# Shaping a nanobody against phosphoribosylformylglycinamidine synthase

A proline sits in a loop between a helix and a strand of phosphoribosylformylglycinamidine synthase from Thermoproteaceae. Together, these three elements form the site for a nanobody's CDR2 and CDR3 loops.

Target, possibly one domain of the enzyme: MKYAVYLNVTYKPSIRDPEGETISKDLLGRLGYSVEVRAGKCLVLVIDAQSPEEAASNALKIAKEARLGNPNVHVVEVLKVAPL

Starting nanobody: QVQLQESGGGLVQPGGSLRLSCAASGRTSSFLQSGWFRQAPGKGREFVASISSDGGFIDYTDSVKGRFTISRDNAKNTMYLQMNNLKPEDTATYYCARSQVLSLFPDESDFDHWGQGTQVTVSS

This is the structural model for those sequences.
């Protein structure tokens, strides 16, 4: 069965996030909002698996082998697993 | 609320082995991964090993690869850490933990339920 595994790649909280800062200051701040923003990328992996749990585990195995993200600066987490 | 209890710590000579257990009890709650962390005196708590709830994704810190094996027995609601070829630098308090986040690079902040810790001492 095919699953869509949503991997969210963001900077660690301690790491400066220039895209999020720009959105917060230059977009939202100019509209009068005081909102902190963290920006990231969502990678959707289409995985054949027998369960959502297996699909998530396999997606992380692939991500680790492919070096998707840098452990010193990134958080990479499974946000969602959806059947296709 | 889930409660985690570590056991199996103790004093061992260099090159020896210990098997830690983490038994979960109390109200059933969902979780996506479990892990072992350790803390030596004067240092922060560091990641040792993690296992996804299905057992399909396992990770280790570099210093324990090939020596430690994480596993779980879902029927007993218990997680294990088999520690072989123990070294003095492995001396620490070992904590088990659970997380509702499944991540590629498990970090202390991902974990929201913690055990009380068990002491492992590796010395002559």

Every structure and outcome here comes from computer prediction, with nothing measured in an assay. Numbering is sequential along each chain and follows no antibody scheme. Each trial makes substitutions in the working design, the best nanobody so far, and is compared with it.

## S53R and F57Y

Problem: In CDR2, Ser53 has no lasting contact, while Phe57 lies against target helix residues Ser57, Leu60, Lys61 and Lys64. What do arginine and tyrosine do?

Solution: Predicted binding is stronger, and both substitutions are kept. Arg53 forms a salt bridge with target Glu53, while Tyr57 retains the helix contacts except Lys64. Either substitution could be responsible.

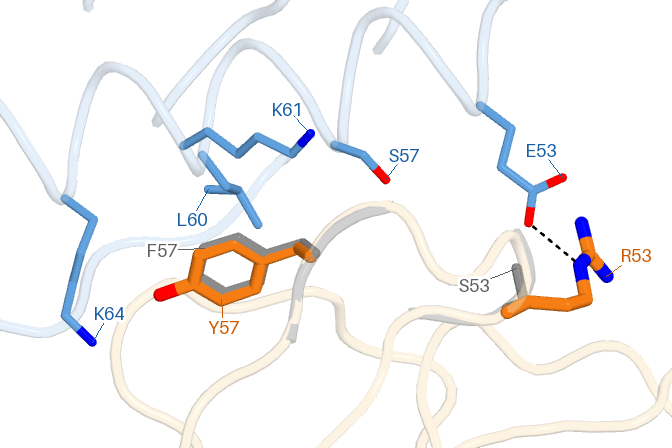
F57Y and S53R beside target Glu53, Ser57, Leu60, Lys61 and Lys64, with old side chains gray, new ones orange and target residues blue. The close-ups each come from a single predicted structure, whose polar contacts are dashed; some don't hold up in repeat predictions, and the text doesn't count them.

## V101R and F105H

Problem: In CDR3, Val101 touches target Glu77, and Phe105 rests on target Gly69, Asn70, Pro71 and Val76. How do arginine and histidine compare?

Solution: The pair is predicted to be neutral and is not adopted. Arg101 makes a salt bridge to Glu77 and binder Tyr57 reaches target Lys64, but His105 holds only Pro71. Gains and losses may cancel.

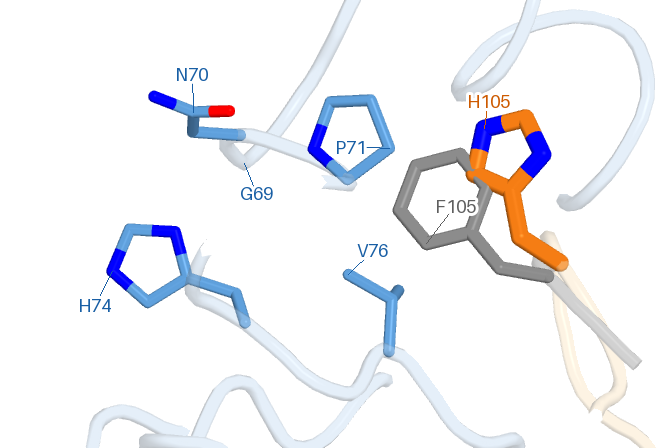
F105H near target Gly69, Asn70, Pro71 and Val76.

## S52A and L104K

Problem: Binder Ser52 hydrogen-bonds to target Ser57. Binder Leu104 nestles among target Leu60, Ala63, Lys64 and Val76, pairing backbones with Val76. What follows from alanine and lysine?

Solution: Predicted binding is far weaker, so the working design stands. The variant cannot be placed reliably on the target. Burying a charge in a largely nonpolar patch is a plausible cause, though alanine also lacks serine's hydroxyl.

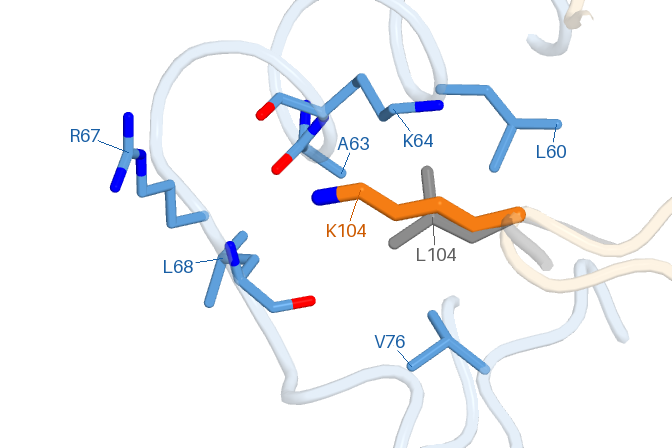
L104K, overlaid on the earlier design's pose, among target Leu60, Ala63, Lys64 and Val76.

## Y57F and Q100L

Problem: Binder Tyr57 covers target Ser57, Leu60 and Lys61, while Gln100 in CDR3 has no regular partner. What if both become less polar?

Solution: This is predicted to diminish binding, and neither is kept. Phe57 touches the same residues and Leu100 stays unengaged, so the contacts do not explain the loss.

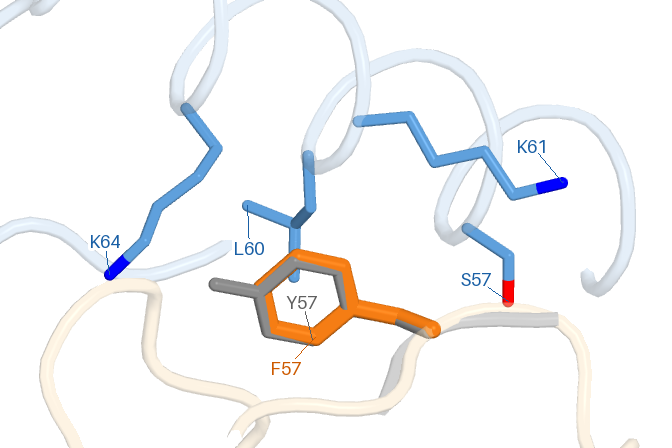
Y57F against target Ser57, Leu60, Lys61 and Lys64.

## V101T and D110T

Problem: In CDR3, Val101 leans on target Glu77, and Asp110 makes no stable contact. How does threonine fare at both?

Solution: The pair is predicted to be beneficial and joins the working design. Thr101 only grazes Glu77, Thr110 finds no partner, and binder Ser103 gains a hydrogen bond to the backbone of target Val76. The loop may settle differently, but the cause is uncertain.

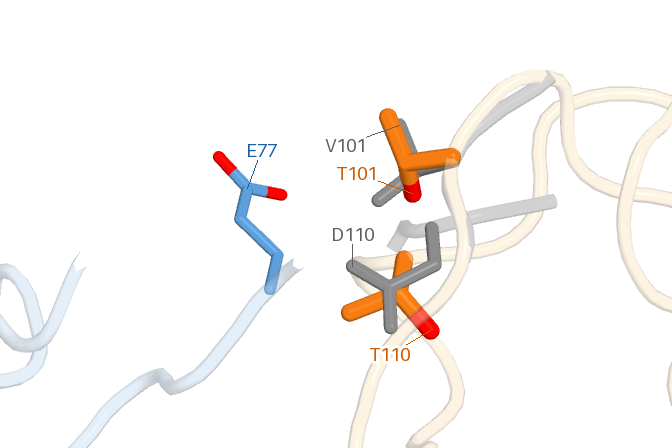
V101T and D110T with target Glu77.

## S103R and S109D

Problem: Binder Ser103 bonds to the backbone of target Val76, while binder Ser109 has no consistent contact. What do arginine and aspartate bring?

Solution: They are predicted to boost binding, and both carry forward. Arg103 trades the hydrogen bond for packing along target Val75 and Glu77, plus a salt bridge to Glu77. Asp109 remains unengaged, making arginine the likelier contributor, though it is not tested alone.

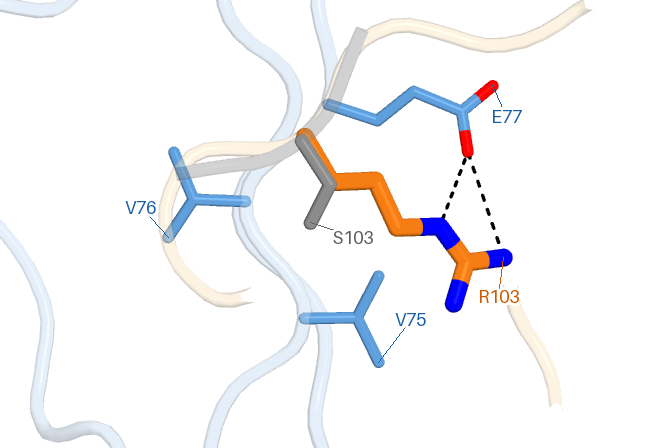
S103R along target Val75, Val76 and Glu77.

## R53S and Y57F

Problem: Binder Arg53 pairs with target Glu53, and binder Tyr57 now spans target Ser57, Leu60, Lys61 and Lys64. What happens when both revert?

Solution: Predicted binding is about the same, so the working design stays. The salt bridge disappears, while Phe57 covers the same residues. Neither the bridge nor the hydroxyl seems essential in this background.

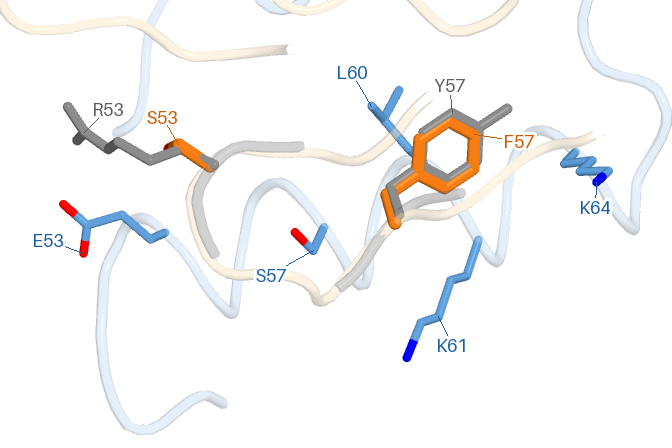
Y57F and R53S beside target Glu53, Ser57, Leu60, Lys61 and Lys64.

## Y57E and F105I

Problem: Binder Tyr57 lies along the target helix, and binder Phe105 covers the target's Pro71 loop and Val76. How do glutamate and isoleucine perform?

Solution: The pair is predicted to be strongly deleterious and is dropped. Glu57 forms a salt bridge with target Lys64 but leaves Lys61, and Ile105 touches only Pro71. Binder Leu104 also loses target Ala63. The lost aromatic packing probably outweighs the new contacts here and nearby.

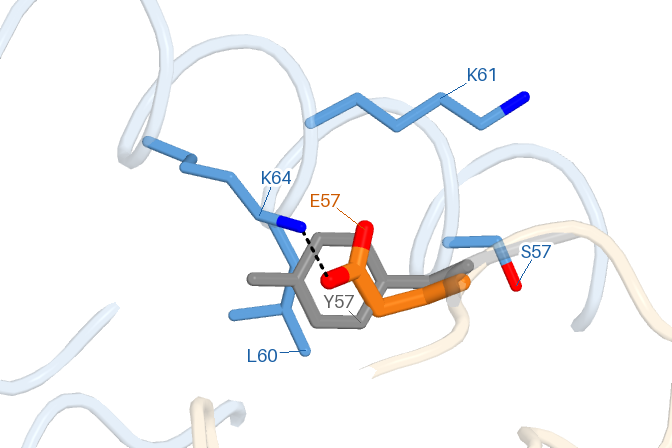
Y57E against target Ser57, Leu60, Lys61 and Lys64.

## Y57W and R103L

Problem: Binder Tyr57 sits on the target helix, while binder Arg103 engages target Val75 and Glu77. What do tryptophan and leucine change?

Solution: Predicted binding is weaker, and neither is retained. Trp57 keeps the helix contacts, but Leu103 merely brushes the target. Binder Thr101 and Asp107 gain polar links to target Glu77 and Lys12, whereas CDR2 loses its bonds to target Glu53 and Ser57. The bulkier ring may displace CDR2, and losing the Arg103 salt bridge may add to the cost.

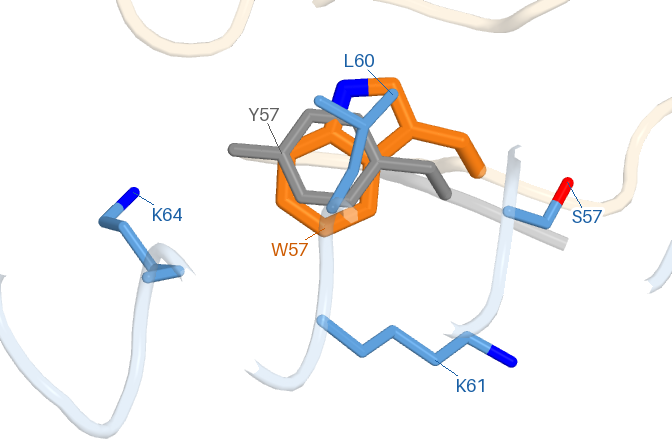
Y57W against target Ser57, Leu60, Lys61 and Lys64.

## R53H and I58W

Problem: Binder Arg53 pairs with target Glu53, and binder Ile58 skims target Lys64. What is the effect of histidine and tryptophan?

Solution: Predicted binding hardly moves, leaving the working design in place. His53 gives up the salt bridge, and Trp58 only grazes target Lys61 and Lys64. Both positions appear peripheral.

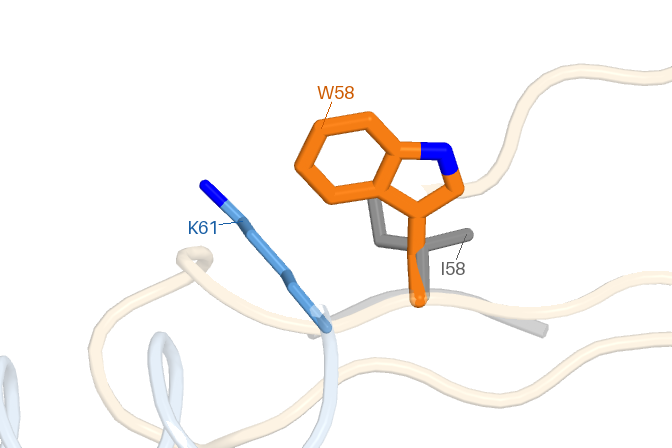
I58W near target Lys61.

## I58E and L102F

Problem: Binder Ile58 scarcely reaches target Lys64. Binder Leu102 touches target Leu60 and Val78, pairing backbones with Val78. How do glutamate and phenylalanine fare?

Solution: They are predicted to diminish binding and are set aside. Glu58 stays marginal, while Phe102 keeps leucine's contacts and adds target Ala56 and Ser57. Crowding is possible, but the contacts give no clear explanation.

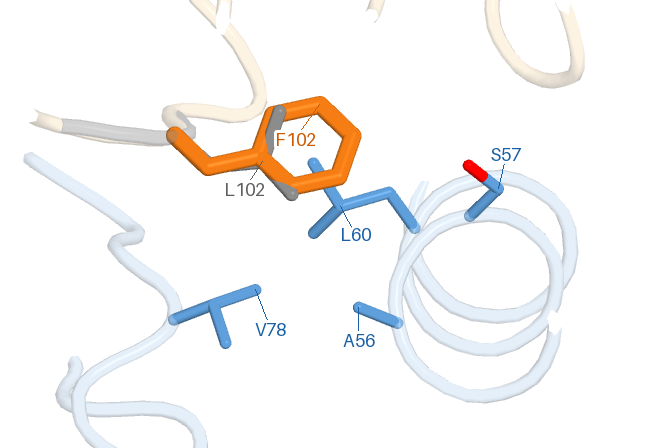
L102F among target Ala56, Ser57, Leu60 and Val78.

## G56Q and F105N

Problem: The backbone of binder Gly56 hydrogen-bonds to target Lys61, and binder Phe105 covers the target's Pro71 loop and Val76. What do two amide side chains do?

Solution: Predicted binding is much weaker, and the pair is discarded. Gln56 preserves the backbone bond, but Asn105 contacts only Pro71. Lost ring packing, lost glycine flexibility or both could be responsible.

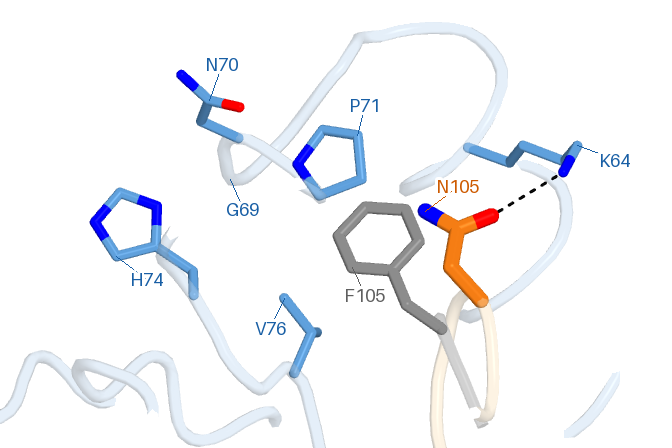
F105N near target Gly69, Asn70, Pro71 and Val76.

## S52T and D107G

Problem: Binder Ser52 bonds to target Ser57, while binder Asp107 lightly touches target Lys12. How do threonine and glycine compare?

Solution: The substitutions are predicted to be neutral and are not kept. Thr52 maintains the bond, suggesting that either hydroxyl serves, and Gly107 has no lasting contact. Binder Gly56 loses its bond to target Lys61, while binder Asp54 gains a backbone bond to target Glu53, bringing like charges close.

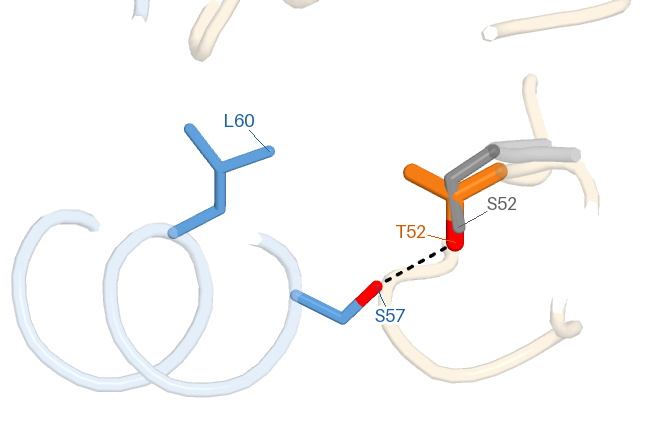
S52T beside target Ser57 and Leu60.

## D59Q and F105L

Problem: Binder Asp59 forms a salt bridge with target Lys64, and binder Phe105 rests on the target's Pro71 loop and Val76. What follows from glutamine and leucine?

Solution: This is predicted to diminish binding sharply, so neither carries forward. Gln59 touches and hydrogen-bonds to Lys64, while Leu105 retains only Pro71. Hydrophobicity alone may not replace a flat ring, although the lost charge pairing could also matter.

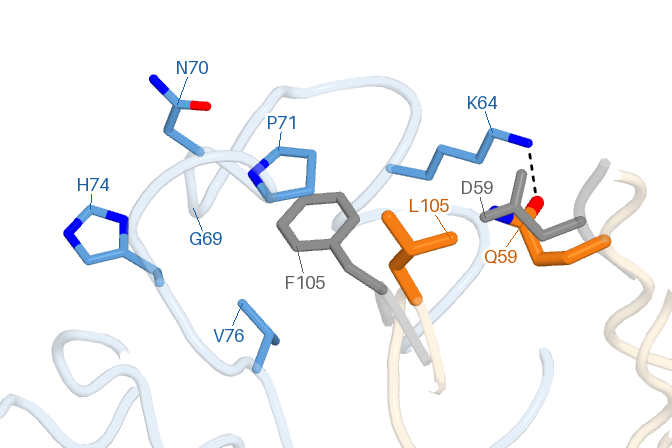
F105L and D59Q with target Lys64, Gly69, Asn70, Pro71 and Val76.

## R53F and G56R

Problem: Binder Arg53 pairs with target Glu53, and binder Gly56 bonds through its backbone to target Lys61. What do phenylalanine and arginine do?

Solution: Predicted binding is far weaker, and the working design remains. Phe53 disengages, while Arg56 keeps the backbone bond, touches target Ser57 and forms a salt bridge with target Glu54. These contacts do not explain so large a loss; perhaps the turn needs a backbone shape that glycine adopts easily.

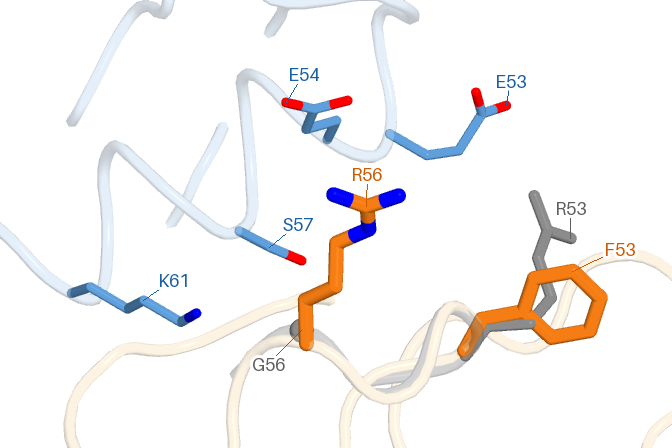
G56R and R53F beside target Glu53, Glu54, Ser57 and Lys61.

## R53F and T101V

Problem: Binder Arg53 pairs with target Glu53, and binder Thr101 now rests against target Glu77. How do phenylalanine and valine fare?

Solution: Predicted binding is essentially unchanged, and neither is adopted. Phe53 again disengages, and Val101 still touches Glu77. Tolerance of R53F here points to G56R as the likely cause of the previous loss.

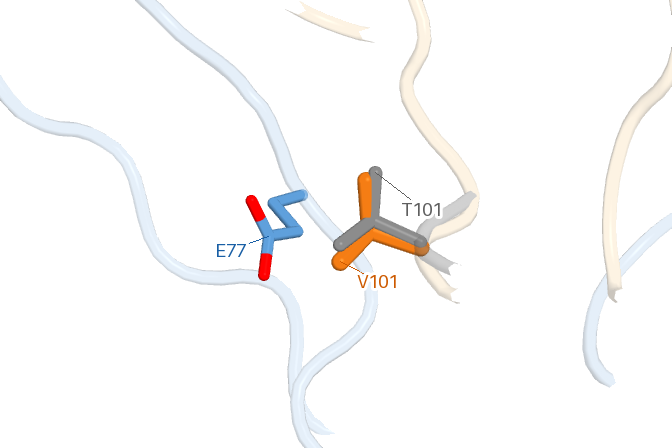
T101V beside target Glu77.

## The resulting design

The best design overall carries S53R, F57Y, V101T, S103R, S109D and D110T. Its predicted binding is far stronger than the starting nanobody's, and its interface is modelled with confidence.

Final nanobody: QVQLQESGGGLVQPGGSLRLSCAASGRTSSFLQSGWFRQAPGKGREFVASISRDGGYIDYTDSVKGRFTISRDNAKNTMYLQMNNLKPEDTATYYCARSQTLRLFPDEDTFDHWGQGTQVTVSS

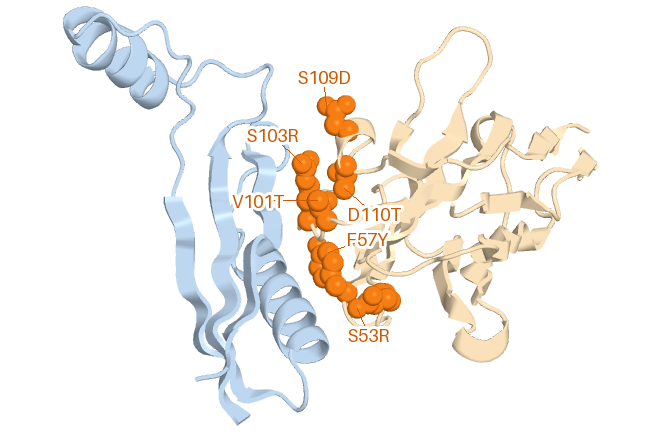
The final complex, with the target pale blue, the binder pale orange and side chains that differ from the start as orange spheres.

## What this target wants

Because substitutions come in pairs, preferences at single positions are inferences. In CDR3, the predictions favor leucines at 102 and 104, which pair backbones with the target strand and pack around target Leu60. They also favor arginine at 103, facing target Glu77, and phenylalanine at 105 across the target's Pro71 loop.

In CDR2, they favor a small hydroxyl side chain at 52, glycine at 56, tyrosine or phenylalanine at 57, and possibly aspartate at 59 opposite target Lys64. Binder positions 53 and 101 are more forgiving.

The predictions argue against a charge at 104, non-aromatic residues at 105, long side chains at 56, glutamate at 57, and extra bulk at 57 or 102. An added salt bridge is no guarantee of stronger predicted binding.